Tuning a nanobody against the sulfur carrier protein ThiS

The chemical problem here is how to grip a surface made of a short nonpolar helix and loops that mix prolines with threonines and acidic residues. A binder has to cover the greasy parts without leaving polar groups buried and unpaired. The target is ThiS from Dermatophilaceae, and the binder is a nanobody. Every structure and binding outcome below is computed, not measured.

Target sequence: MPDPAHDHHLHAAPDEAPVDADPVGAVRVHVNDEPRTVATGTTCRDLVADLTGRAIGDDGRPLEGPGLGSALAVDGEVVPRGAWALTPLTDGARLEFVTAVQGG

Starting nanobody: QVQLVESGGGLVQAGGSLRLSCGASGTLSSLNVVGWYRQASGKQRELVASIKSKGATAYADSVKGRFTISRDNAKNTVYLQMNSLKPEDTAVYYCKALKYRGEDADEYWGQGTQVTVSS

Predicted starting complex, target first:
């Protein structure tokens, strides 16, 4: 884990596991057409950090290393990097995330 | 371009309330997100609450249930109502706004207003 507690722990080793459902509930989204469940209150910044394996600051930039050439859209609307930390994921949201590594 | 001016800070006893205001010099409805951040002495600045132009709000866990963000487009003002204040809420509070520009945003910050909560 890591995480976290956060998340929360969350890493690839043991399964996450709150024994029961998250007490504040879970949010189900699609990212590049694949379903994903996250805790209520998870933001776009948190999602990008999980997808890229990078620690991402509130400005949408990695805390270490080179910048991401990334774009994110939620339900068809672009969310700029500076707004990722301000944008909680909502149940049923459809996200499209691309990086320069994915397509240049 | 856009200027943000915070007001409403001050000294208050624990359990008390304050209402912060963030006045925008331009049209508030043209700003996609307005948020309040705070920075306690010696700590990193952190998000407290945000409100999008379409009304969606978000809050830090440490303030949920105690703080409420709202906006009044006619007055070009975003408010942060802070109830049940605790000494750990002591910080300089900053208003920040984003105006979207495709995959980037123009970012505007206020000068900050001090909130001090005494025990």

Numbering runs sequentially along each chain, not by an antibody scheme. Each step puts mutations into the best nanobody so far, which I call the reference, and is compared with it.

Step 1 is Y100L, in CDR3, where Tyr100 rests against the target's Pro80 and Ala83. Should the binder carry Y100L, its affinity is predicted to fall. No reliable pose emerges, so the explanation is an inference: leucine may cover the proline less well than a flat ring does.

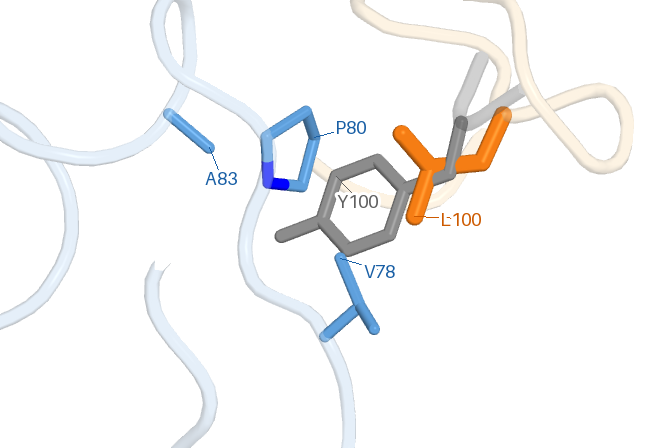
Y100L overlaid on the earlier pose near target Val78, Pro80 and Ala83, with the old side chain gray, the new one orange and target residues blue. The close-ups each come from a single predicted structure, whose polar contacts are dashed; the text follows the consensus of the predictions, so the two can differ.

Step 2 is L98N, also in CDR3, where Leu98 contacts the target's Ala83 and Leu86. Per the model, L98N probably lowers affinity sharply. The binder cannot be placed with confidence, plausibly because an amide gains little from two hydrocarbon side chains.

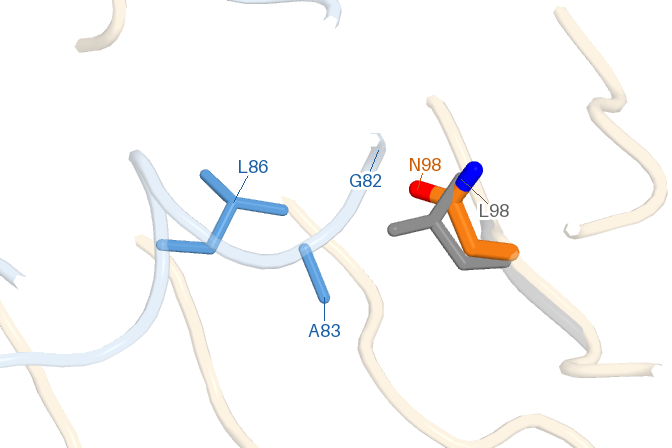
L98N overlaid on the earlier pose, with target Gly82, Ala83 and Leu86.

Step 3, Y100G, removes the side chain lying on target Pro80 and Ala83. Checked in silico, it looks like a major downgrade. There is no dependable pose, and glycine presumably gives up the packing while loosening the loop.

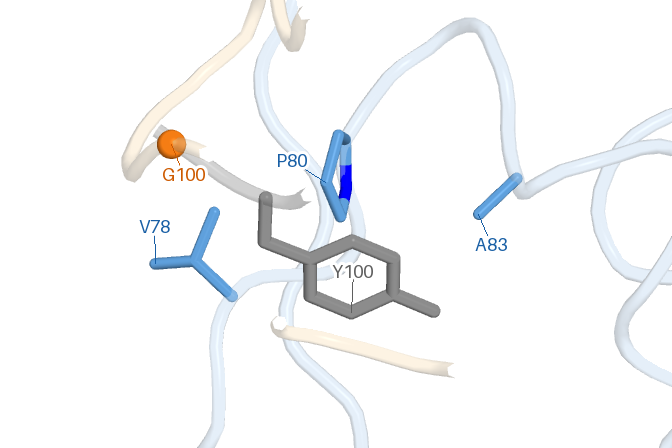
Y100G beside target Val78, Pro80 and Ala83.

Step 4, Y100V, puts a short branched side chain in place of that same ring. Against the reference, its predicted binding is judged far worse. The pose is again uncertain, and valine may be too short to span the patch.

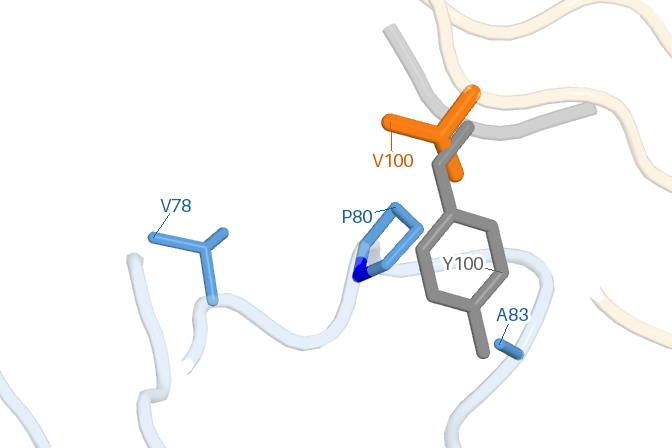
Y100V overlaid on the earlier pose, with target Val78, Pro80 and Ala83.

Step 5 is L98W, replacing the leucine that meets target Ala83 and Leu86. In this variant, the modelled interaction is greatly weakened, and no convincing complex forms. Since asparagine also fares badly, the position probably needs both nonpolar character and modest size.

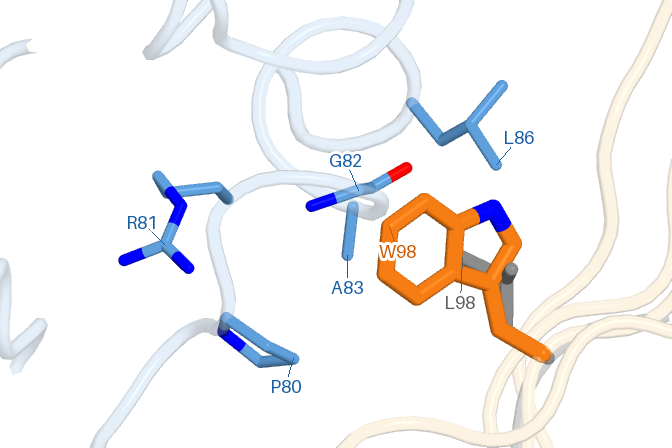
L98W overlaid on the earlier pose, with target Pro80, Arg81, Ala83 and Leu86.

Step 6 is Y100F, which keeps the ring over target Pro80 and Ala83 but drops its hydroxyl. For Y100F, predicted binding is much lower, with no trustworthy pose. The contacts do not explain this, as Tyr100 shows no hydrogen bond to the target in this reference.

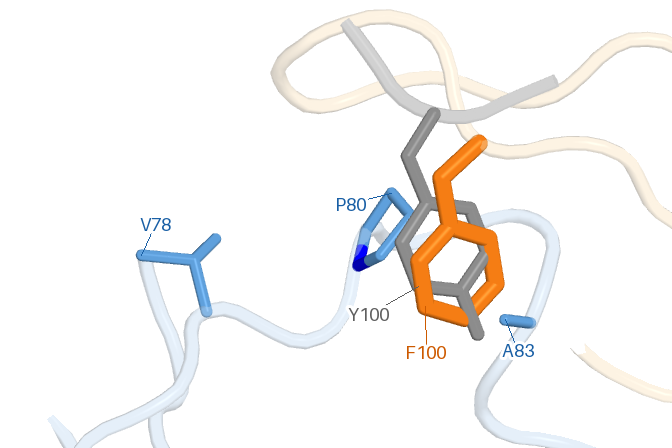
Y100F beside target Val78, Pro80 and Ala83.

Step 7 is S53R/A58H, in CDR2. Ser53 has no consistent target contact, and Ala58 touches the target's Pro88. With both mutations, affinity is expected to rise. His58 reaches target Leu86 as well as Pro88, while Arg53 finds no regular partner. The larger ring may cover more nonpolar surface, but neither mutation is tested alone, so the credit stays shared. The pair joins the reference.

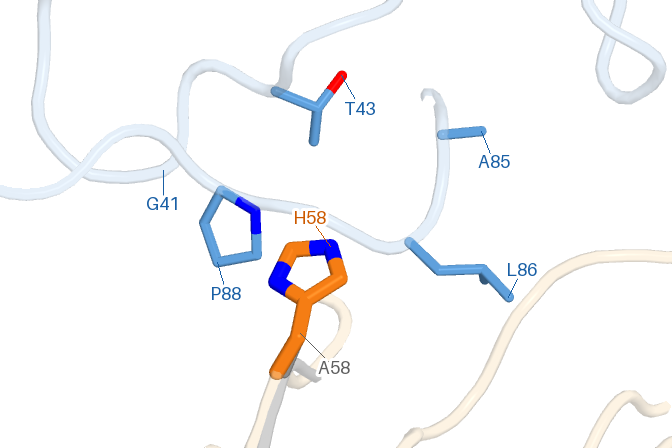
A58H among target Gly41, Thr43, Ala85, Leu86 and Pro88.

Step 8 tries Y100F on this updated reference, again changing the ring that sits on target Pro80 and Ala83. Per the model, it probably cuts affinity steeply. The pose remains unresolved, so those CDR2 changes do not appear to make the hydroxyl dispensable.

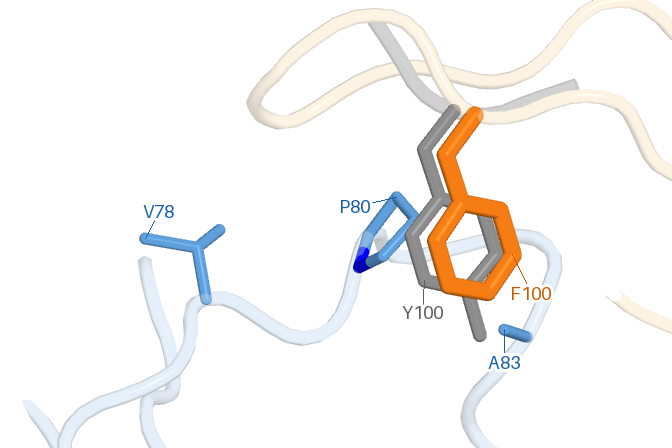
Y100F with target Val78, Pro80 and Ala83.

Step 9 is S50G/K52R, in CDR2. Ser50 only grazes target Leu86, while Lys52 lies against target Thr87 and hydrogen bonds to it. In silico, the pair looks like a big downgrade and gives no credible pose. Arginine's bulk or glycine's flexibility could be responsible.

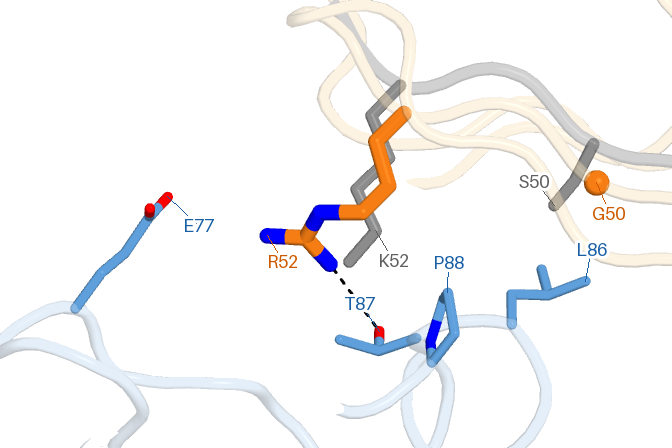
S50G/K52R near target Glu77, Leu86, Thr87 and Pro88.

Step 10 is G102A/A105G, in CDR3. Gly102 brushes the target's Val78 and Pro80, and Ala105 sits against Pro80. Predicted binding is judged far worse than the reference's, and the placement is unreliable. Moving a glycine may reshape the loop, and a methyl contact goes too, but the effects cannot be separated.

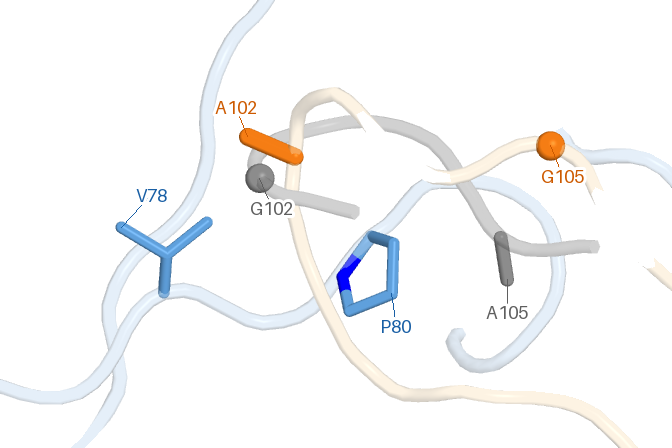
G102A/A105G overlaid on the earlier pose, with target Val78 and Pro80.

Step 11 is G102L alone, at the glycine skimming target Val78 and Pro80. The computed interaction is severely weakened, with no settled pose. Perhaps the loop needs a backbone conformation that glycine adopts most easily.

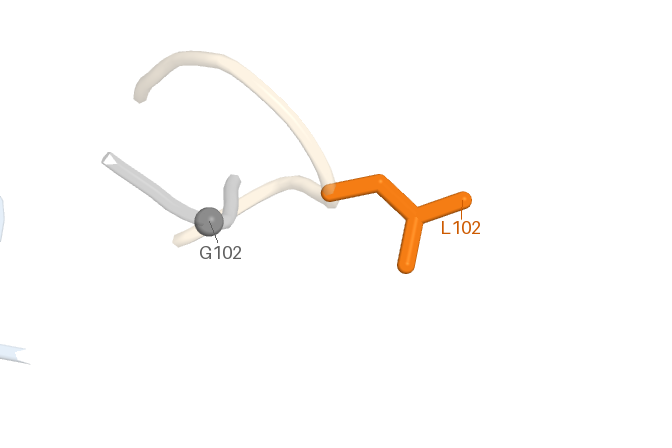
G102L overlaid on the earlier pose, with no target residue near enough to draw.

Step 12 is K52N, shortening the side chain that touches and hydrogen bonds to target Thr87. For K52N, predicted binding is much higher, and it is carried forward. The pose shifts. Asn52 packs against target Pro88 and hydrogen bonds to both its backbone and target Thr90. The binder's Asn32 gains a hydrogen bond to target Glu77, its Ser50 gains one to the backbone of target Leu86, and its Tyr37 meets that leucine.

There are costs: the binder's Lys54 loses a salt bridge to target Glu77, and His58 leaves target Leu86 and Pro88. Likely a short amide, able to donate and accept hydrogen bonds, lets the whole face settle into a better fit.

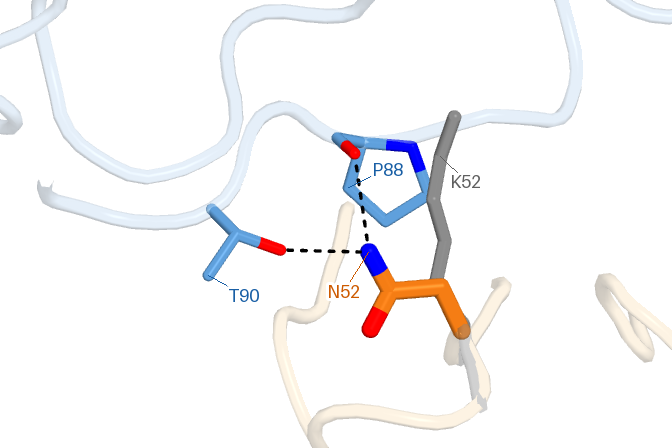
K52N with target Pro88 and Thr90, the old binder overlaid on the new pose.

Step 13 is N32Y, in CDR1, where Asn32 now hydrogen bonds to target Glu77. Should the binder carry it, affinity is expected to plunge. No firm pose appears, and tyrosine is probably too long to reproduce the amide's bond.

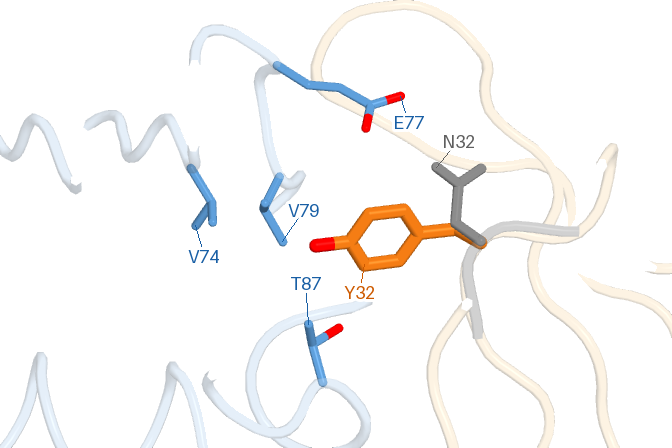
N32Y overlaid on the earlier pose, with target Val74, Glu77, Val79 and Thr87.

Step 14 is V33I, adding one carbon to a CDR1 residue that contacts target Leu86. Per the model, it probably lowers affinity by a wide margin. Ile33 still touches that leucine, and the binder's His58 and Ala105 regain target Pro88 and Pro80, respectively. However, Asn52 loses its contacts with target Pro88 and Thr90. The added bulk seems to push the binder off its closer fit.

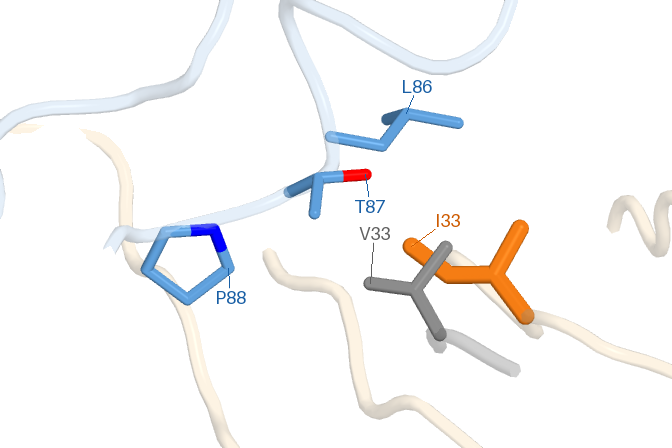
V33I beside target Leu86, Thr87 and Pro88.

Step 15 returns to Y100F. In the shifted pose, Tyr100 lies against the target's Glu77, Val79, Pro80 and Ala83 and hydrogen bonds to its Thr87. Checked in silico, it looks like an upgrade, and it becomes the reference. Phe100 keeps that packing without the hydrogen bond. Perhaps the bond does not repay the cost of taking the hydroxyl out of water here. The same mutation fares badly before K52N, so its value appears to depend on the pose.

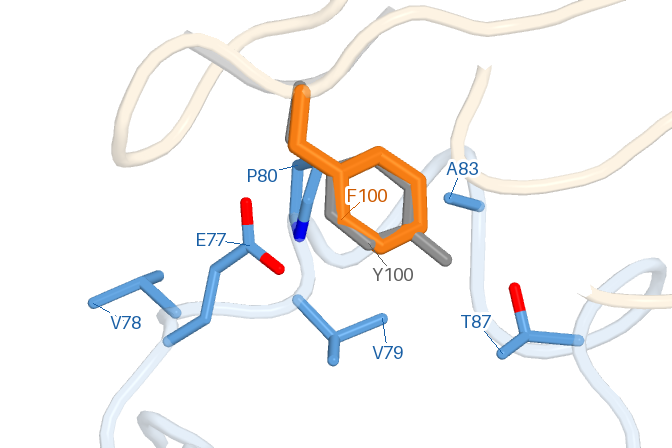
Y100F among target Glu77, Val79, Pro80, Ala83 and Thr87.

Step 16 is N52R/F100Y. Asn52 holds target Pro88 and Thr90, and Phe100 covers target Glu77, Val79, Pro80 and Ala83. Against the reference, predicted binding is judged far worse, with no clear pose. Restoring tyrosine reverses a gain, and arginine is probably too long for the amide's bonds, though their shares are unknown.

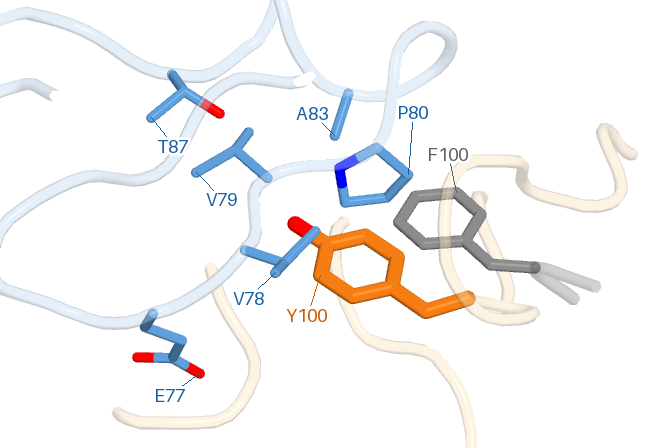
F100Y among target Glu77, Val79, Pro80, Ala83 and Thr87.

Step 17 is V33F, at the valine touching target Leu86. In this variant, the modelled interaction is much weakened, and the binder has no assured placement. Together with isoleucine, this suggests little spare room.

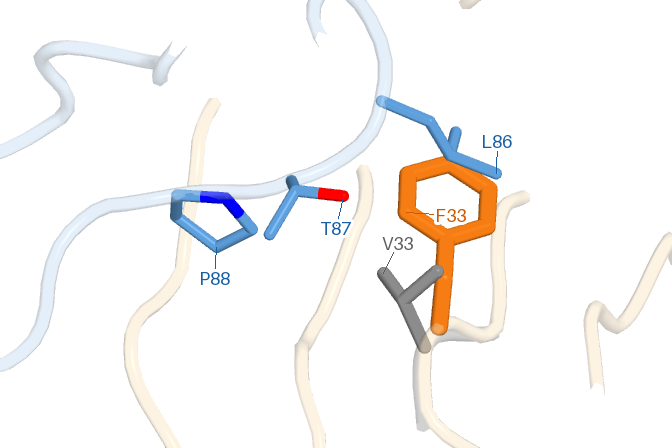
V33F overlaid on the earlier pose, with target Leu86, Thr87 and Pro88.

The best design overall carries K52N/S53R/A58H/Y100F. It is predicted to bind far better than the starting nanobody, with a confidently modelled interface.

Final nanobody: QVQLVESGGGLVQAGGSLRLSCGASGTLSSLNVVGWYRQASGKQRELVASINRKGATHYADSVKGRFTISRDNAKNTVYLQMNSLKPEDTAVYYCKALKFRGEDADEYWGQGTQVTVSS

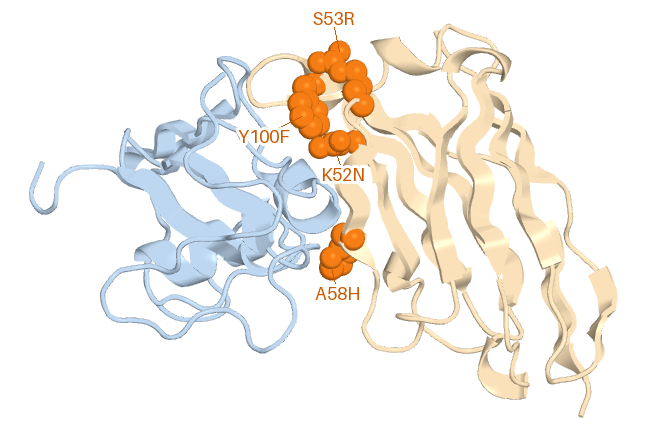
The final complex, with the target pale blue, the binder pale orange and the side chains that differ from the start as orange spheres.

For this target, the predictions favor a snug nonpolar center. The binder's Val33, Tyr37, Leu47 and Leu98 gather around target Leu86, with Leu98 also reaching target Ala83. Position 100 needs an aromatic ring over target Val79, Pro80 and Ala83, preferably phenylalanine once Asn52 is present.

Around that center, they favor short polar side chains: Asn52 for the target's Pro88 backbone and Thr90, Asn32 for its Glu77, and Ser50 for its Leu86 backbone. In the final model, the binder's Arg53 and Lys54 form salt bridges with target Glu77 and Asp75, respectively, and His58 contacts target Thr43 and the backbone of target Gly41, although these contributions are not tested individually.

The predictions argue against extra bulk at binder positions 32, 33, 98 and 102, a polar amide at 98, a nonaromatic residue at 100 and a long basic side chain at 52. They also favor retesting a rejected mutation whenever the pose shifts.